The starting design is a nanobody modelled against a helix-turn-helix type 11 domain-containing protein from Methanosarcinales, with CDR2 against an acidic helix and CDR3 reaching the loop beyond it.

Target: MEFFGTKNPVLKALDFLIDNEAYDHSKSDIARGAGISRTTLYNVWNVIEGNGVVVATRDVGRARMYKLNKKNPIVKKFMELDDVISDHCAPRAENEMPITVVR

Starting design: QVQLVESGGGLVQAGGSLKVSCAASGRTGSIHYMAWFRQAPGKEREFVSGIYRMGITRYADSVKGRFTISRDNTKNTVSLQMDSLKPEDTAVYYCAAAVNRYSGGVYVGQFDYWGQGTQVTVSS

Predicted starting complex, target first:
């Protein structure tokens, strides 16, 4: 999602979850990894959870852990888009940096 | 922390077919892109084909229409079906994996993990 230069917190959280789909995360982990404040994530959490973007996996102390819901057709389409973007951004010449990691 | 093991290499006659496979083990959940490279004696390792986790594929021009890459994320395997084989396809075939979602592609330096290789020999 960095390909589009978005500041949208829902899309930033989704981008983190897609990049880290193999693991579960606390809300604090998602906020940190997405580069948004915990308050910002909290304000949009009902959009993320309510549309089935994540599923709860387990509790660790007082923290609930969440994972990307790969069974959700909308999530699957975003993951397919991520493949297309990744292939588009792949280096075009030896030693060229990927488009989205150049700062 | 990821191990890649190739299998299925062998000797075939020109015009024949062969399937090579690569099994990934260890911390495989971070793999975004897997590819096949090959290296003939006296040559540099070259890209053959690659596949992203949702199935987007890339092929070297020399193998398009003859080779088909596939990926099974349940088994953590990638396979390369090689049809209409030519003597110039003779090489050691290497499996490679990239963990950075944007560092995949066609260049050796973009890959984090490599297998030991499997020999494919195509006789005239």
């Amino acid at each position: 999602m960095e390909f589009f230069g978005t500041k949208n917190p829902v899309l930033k959280a989704l981008d983190f979850l897609i990049d880290n789909e193999a693991y579960d995360h606390s809300k604090s982990d998602i906020a940190r990894g997405a580069g948004i404040s915990r308050t910002t994530l909290y304000n949009v959490w009902n959009v993320i959870e309510g549309n089935g973007v994540v599923v709860a996996t387990r509790d660790v102390g007082r923290a609930r852990m969440y994972k990307l819901n790969k069974k959700n057709p909308i999530v699957k389409k975003f993951m397919e888009l991520d493949d297309v973007i990744s292939d588009h951004c792949a280096p075009r010449a030896e030693n060229e940096m990927p488009i989205t990691v150049v700062r | 922390q990821v191990q890649l093991v190739e299998s299925g290499g062998g000797l075939v006659q020109a015009g024949g077919s062969l399937k090579v496979s690569c099994a990934a083990s260890g911390r495989t959940g971070s793999i975004h892109y897997m590819a096949w490279f090959r290296q003939a004696p006296g040559k540099e390792r070259e890209f053959v084909s690659g596949i992203y986790r949702m199935g987007i594929t890339r092929y070297a021009d020399s193998v398009k229409g003859r080779f088909t890459i596939s990926r099974d994320n349940t088994k953590n395997t990638v396979s390369l079906q090689m049809d209409s084989l030519k003597p110039e396809d003779t090489a050691v075939y290497y499996c490679a994996a990239a963990v950075n979602r944007y560092s995949g592609g066609v260049y050796v330096g973009q890959f984090d993990y490599w297998g030991q290789g499997t020999q494919v020999t195509v006789s005239s």

All structures and binding effects here are predictions from computer-generated interfaces, and none is measured. Numbering is sequential along each chain, not by an antibody scheme.

The binder's Tyr52, Met54, Gly55, Ile56 and Arg58 cover the target helix from Met79 to Asp87. Its Arg53 and Arg101 pair with target carboxylates, His32 hydrogen-bonds to target Asp19, and Tyr107 lies on the target loop at Arg92. Each mutant is built on the incumbent, the best design so far, and its swaps are judged together.

Combining p.Ser30Tyr, p.Arg53Asn and p.Arg101Phe produces much looser predicted binding than the starting design, with no reliable pose. Ser30 only grazes the target, but Arg53 forms salt bridges with target Glu21 and Asp82, and Arg101 with Asp15 and Asp82. Losing both charges beside this acidic patch is the probable cost.

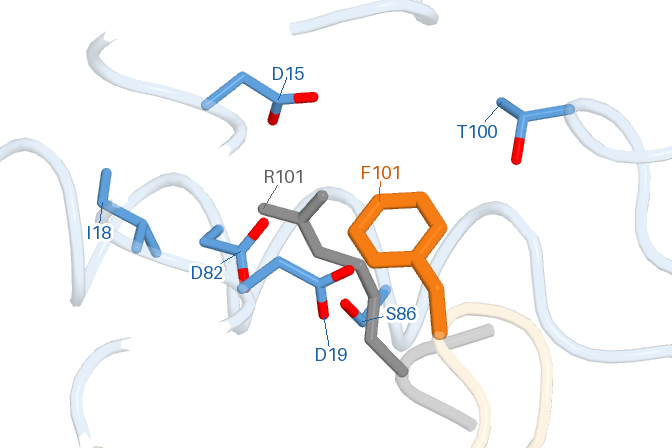
The p.Arg101Phe swap on the earlier pose, old side chain gray and new orange, with target Asp15, Asp19 and Asp82 in blue. In every panel, a dashed line is a polar contact in that particular model; the text counts only contacts that most of the models share.

It seems from the model that p.Gly55His, p.Tyr102Gln and p.Gly104Val, placed in the incumbent, are strongly unfavorable to binding. No dependable pose emerges. Gly55 bonds through its backbone to target Asp83, and Tyr102 rests on target Ser86, Pro98 and Thr100. Replacing glycines may crowd the loops, while glutamine gives up the ring's packing surface.

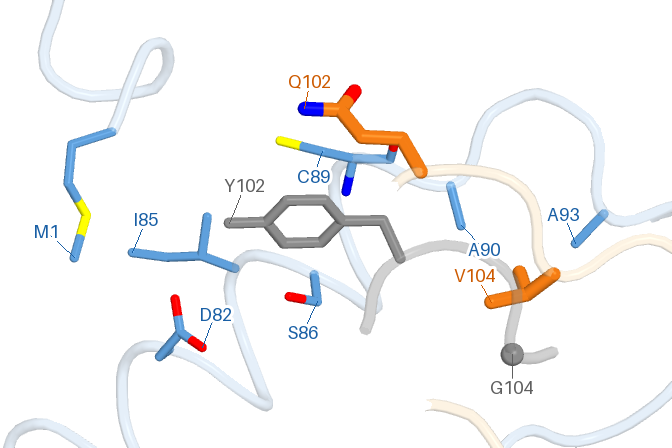
The p.Tyr102Gln and p.Gly104Val swaps near target Ser86, Cys89 and Ala90.

The set p.Gly55Arg, p.Tyr102Glu and p.Gly104Leu is likely, by prediction, very detrimental to binding. The pose is again unresolved. The same glycines gain bulk, and Glu102 brings negative charge toward an already acidic surface.

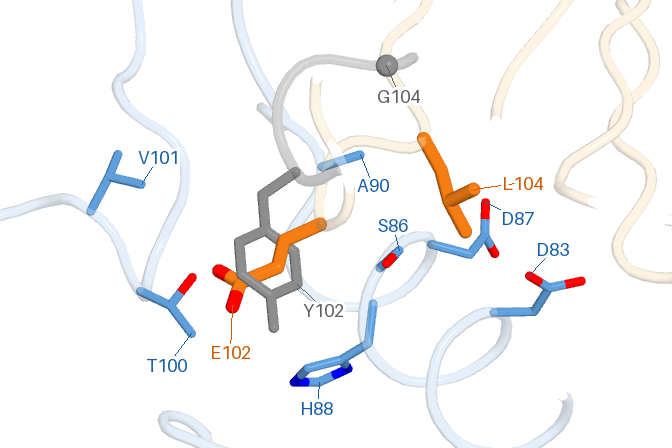
The p.Tyr102Glu and p.Gly104Leu swaps on the earlier pose, near target Ser86, Asp87 and Ala90.

Together, p.Ser30Lys, p.Ile56Thr and p.Tyr107Pro produce tighter predicted binding, and this mutant becomes the incumbent. In CDR1, Lys30 turns a glancing contact into a salt bridge with target Asp19, a hydrogen bond to Asn20 and packing on Tyr23. Thr56 trades isoleucine's broader packing for hydrogen bonds to target Asp83. Pro107 loses tyrosine's bond to the target Arg92 backbone but lies along Pro91 to Glu94, and binder Val106 gains a backbone bond to Pro91. These gains may outweigh binder Arg58 approaching the like-charged Arg92.

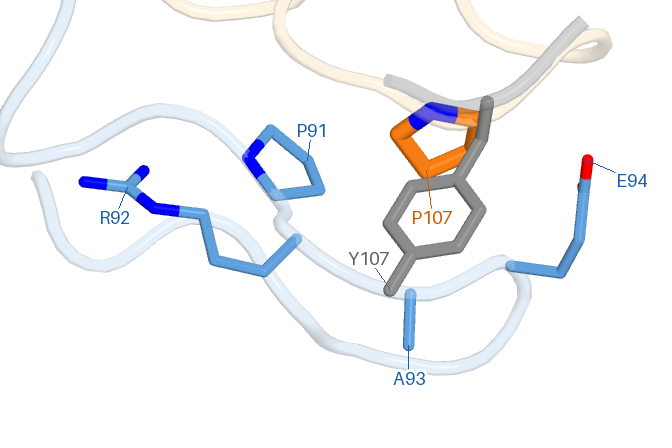
The p.Tyr107Pro swap beside target Pro91, Arg92, Ala93 and Glu94.

In the new incumbent, p.Tyr52Phe, p.Gly104Leu and p.Val108Ile appear strongly unfavorable to modelled binding. Phe52 keeps its packing but lacks the hydroxyl that bonds to target Asp87. Leu104 and Ile108 hardly reach the target, while Val106 loses its backbone bond and Pro107 some packing. New backbone contacts from binder Arg58 apparently do not compensate.

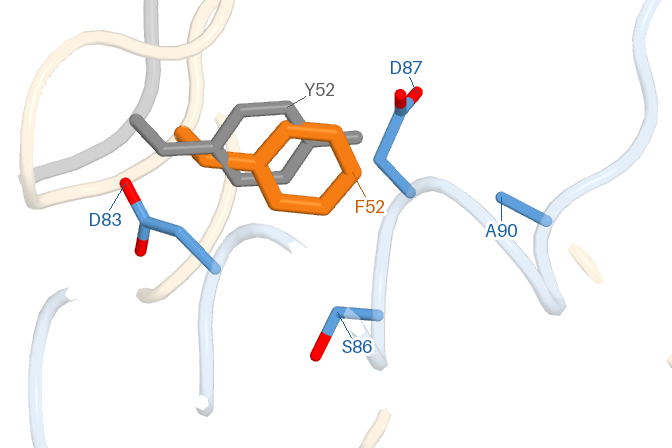
The p.Tyr52Phe swap beside target Asp83, Ser86 and Asp87.

The trio p.Arg53Tyr, p.Arg101Asp and p.Pro107His is expected to be highly detrimental to binding, and yields no credible pose. Asp101 reverses a charge that pairs with target Asp15 and Asp82, making repulsion plausible. The mutant also gives up Arg53, resting on target Glu21, and the proline lying along the target loop.

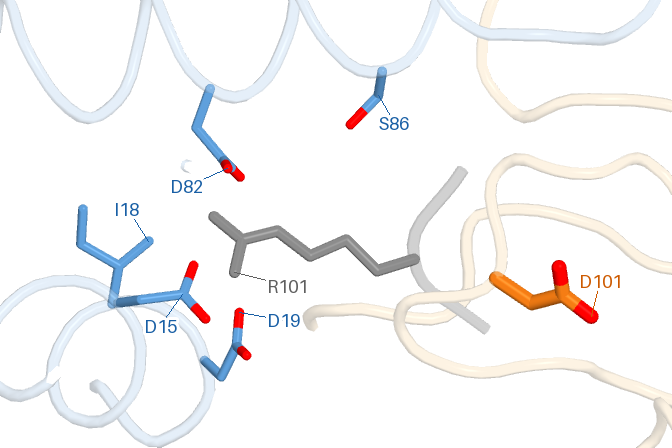
The p.Arg101Asp swap among target Asp15, Asp19 and Asp82.

Against the incumbent, p.Tyr52Phe, p.Arg58Ile and p.Pro107Thr produce far looser predicted binding. The model cannot settle on a pose. Target Asp87 loses both a hydrogen bond from Tyr52 and a salt bridge from Arg58, which probably outweighs any relief of repulsion with target Arg92.

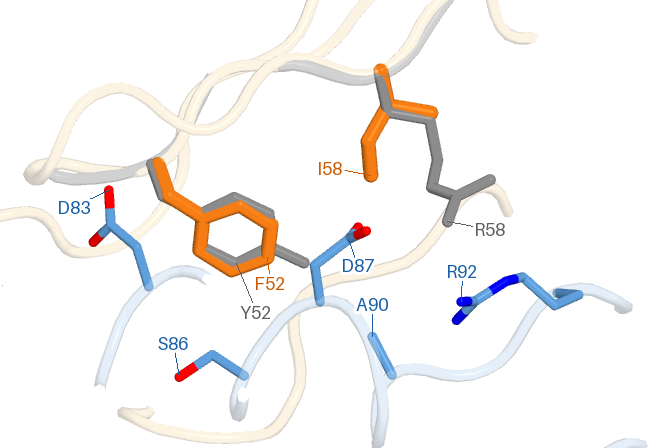
The p.Tyr52Phe and p.Arg58Ile swaps on the earlier pose, near target Asp87 and Arg92.

It seems that p.Lys30Arg, p.Tyr52Arg and p.Val108Ala are favorable to predicted binding, and all three carry forward. Arg52 keeps tyrosine's packing on target Asp83, Ser86 and Asp87, and its bond to Asp87 becomes a salt bridge. Arg30 retains only the packing on target Tyr23, and Ala108 has no lasting contact. Binder framework residue Phe47 now meets target Asn95 and Glu96, while Val106 and Pro107 lose some hold on the loop. The new charge pair may help, but it is not tested alone.

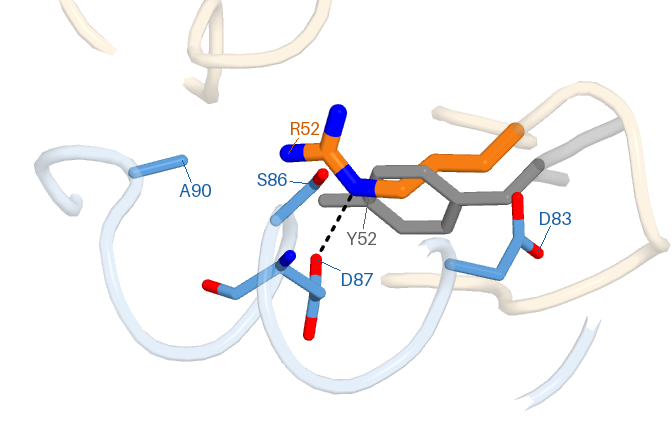
The p.Tyr52Arg swap beside target Asp83, Ser86 and Asp87.

Relative to this incumbent, p.Met54Tyr, p.Arg58Tyr and p.Tyr102Gln are predicted to be severely detrimental, leaving no trustworthy pose. Arg58 by now pairs with target Asp87 and Glu96 and bonds to the target backbone, a network tyrosine is unlikely to reproduce. Met54's packing on target Met79, Glu80 and Asp83 is also at stake.

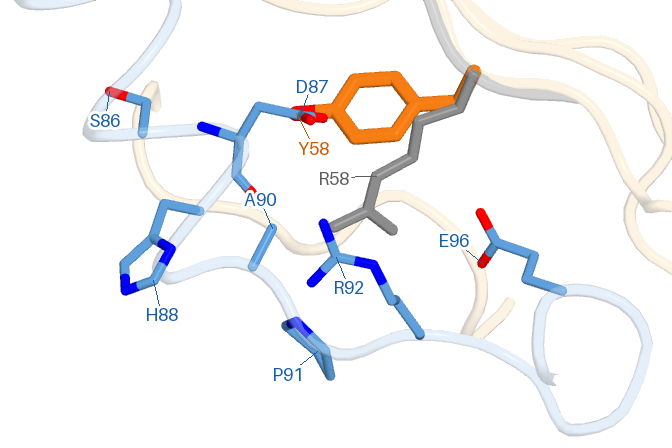
The p.Arg58Tyr swap on the earlier pose, near target Asp87, Arg92 and Glu96.

Introducing p.Arg53Ile, p.Met54Phe and p.Gly105His produces much looser computed binding and a shifted pose. Ile53 still touches target Glu21 but cannot form the salt bridge. Phe54 gains target Ile18 and Glu21 and leaves Glu80. His105 rests on target Arg92, losing glycine's backbone bond to Pro91, and the Phe47 contacts disappear. Added packing seems a poor exchange for these polar links.

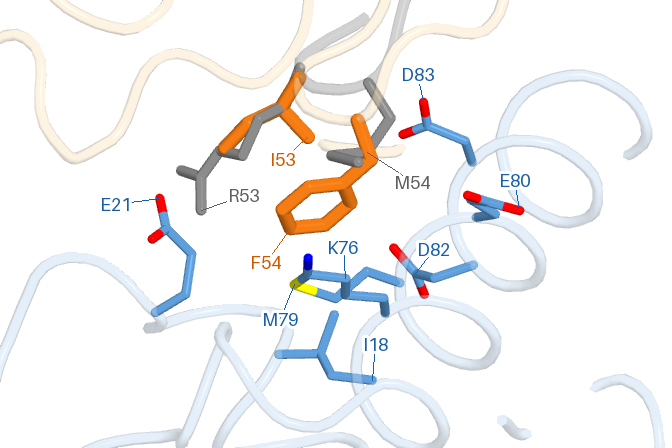
The p.Met54Phe and p.Arg53Ile swaps near target Ile18, Glu21, Met79 and Asp83.

Placed in the incumbent, p.Thr56Ile, p.Arg101Leu and p.Val106Phe look strongly unfavorable to predicted binding. No convincing pose forms. Leucine cannot replace Arg101's salt bridges to target Asp15, Asp19 and Asp82. Ile56 removes a hydroxyl beside target Asp83, though the starting design docks with isoleucine there.

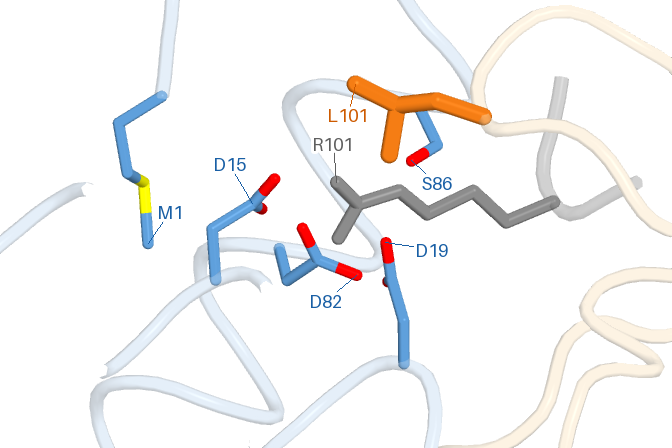
The p.Arg101Leu swap among target Asp15, Asp19 and Asp82.

The CDR3 swaps p.Tyr102Val, p.Ser103Asp and p.Gly105Arg are likely very detrimental to binding, according to a model that finds no firm pose. Valine offers less surface to target Ser86 and Cys89, aspartate adds negative charge, and arginine may disturb Gly105's backbone bond to target Pro91.

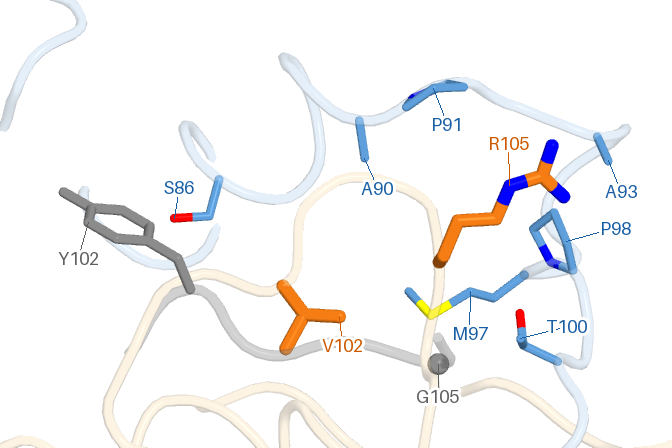
The p.Tyr102Val and p.Gly105Arg swaps near target Ser86, Ala90 and Pro91.

Compared with the incumbent, p.Arg53Leu, p.Tyr102Gln and p.Gly104Glu produce far looser predicted binding, without a reliable pose. The salt bridge to target Glu21 and the ring at binder position 102 both go. Gly104 only brushes target Ala90 and Pro91, so any role it has may lie in loop shape.

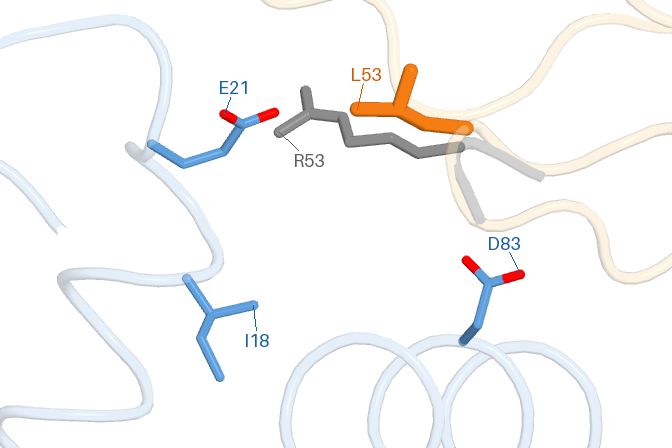
The p.Arg53Leu swap on the earlier pose, near target Ile18 and Glu21.

It seems that p.Gly29Pro, p.Arg52Trp and p.Gly104Leu are strongly unfavorable to modelled binding. Placement is uncertain. Tryptophan puts a bulky, uncharged ring where Arg52 pairs with target Asp87. Both glycines make little contact, but replacing them restricts the backbone.

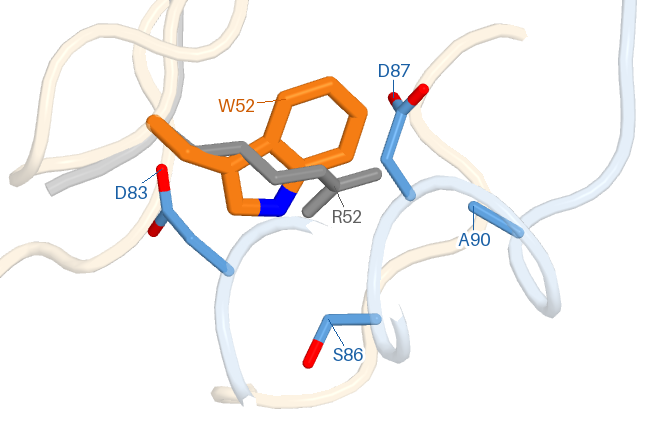
The p.Arg52Trp swap on the earlier pose, near target Asp83, Ser86 and Asp87.

The combination p.Arg27Phe, p.Met54Arg and p.Arg101Thr is expected to be highly detrimental to binding, with no dependable pose. Arg27 is peripheral, whereas Thr101 abandons the target's aspartate cluster. An arginine at binder position 54, near target Glu80 and Asp83, does not rescue the mutant, suggesting that charge must be correctly placed.

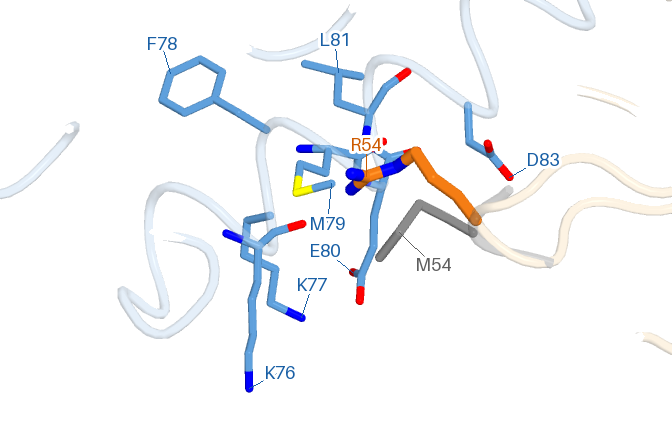
The p.Met54Arg swap on the earlier pose, near target Met79, Glu80 and Asp83.

Adding p.Arg52Ser, p.Tyr102Phe and p.Gly105Tyr produces much looser predicted binding and no settled pose. Serine is uncharged and probably too short to replace Arg52 at target Asp87, and Tyr105 may crowd target Pro91. These changes obscure whether the conservative Phe102 is tolerated.

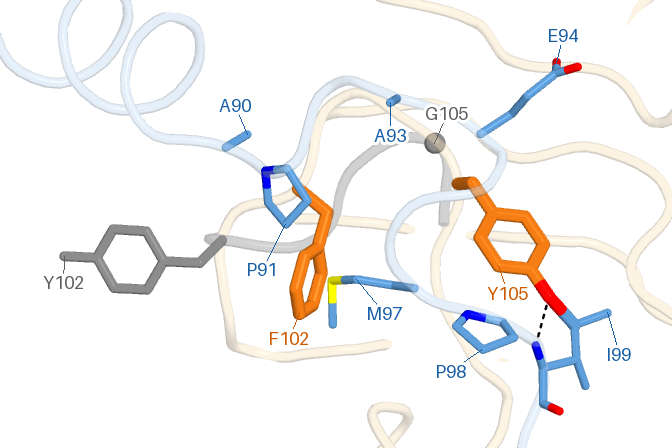
The p.Tyr102Phe and p.Gly105Tyr swaps near target Ala90, Pro91 and Pro98.

The best design overall carries p.Ser30Arg, p.Tyr52Arg, p.Ile56Thr, p.Tyr107Pro and p.Val108Ala. It is predicted to bind far better than the start, with moderate confidence in its interface.

Final design: QVQLVESGGGLVQAGGSLKVSCAASGRTGRIHYMAWFRQAPGKEREFVSGIRRMGTTRYADSVKGRFTISRDNTKNTVSLQMDSLKPEDTAVYYCAAAVNRYSGGVPAGQFDYWGQGTQVTVSS

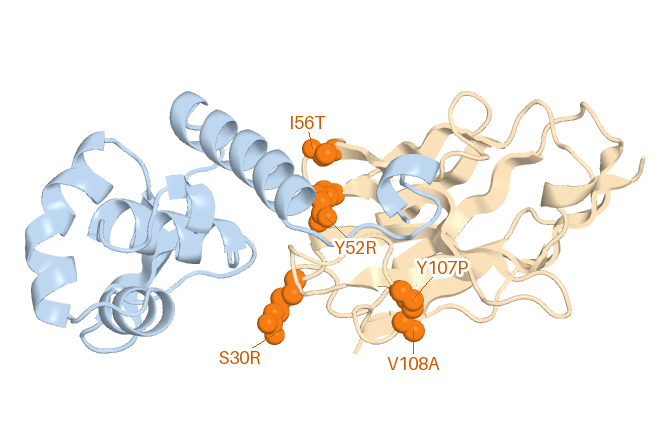
The final complex, target pale blue and binder pale orange, with side chains that differ from the start as orange spheres.

The predictions favor a binder that meets this target's carboxylates with well-placed arginines: Arg101 at Asp15, Asp19 and Asp82, Arg53 at Glu21, Arg52 at Asp87, and Arg58 at Asp87 and Glu96. They favor hydrogen bonding from binder His32 to target Asp19 and from Thr56 to Asp83, with flexible Met54 and aromatic Tyr102 packing on the helix. Binder positions 30, 107 and 108 accept change. The predictions argue against removing those arginines, adding acids to CDR3, or enlarging Gly55, Gly104 and Gly105, although each preference is inferred from swaps made in groups.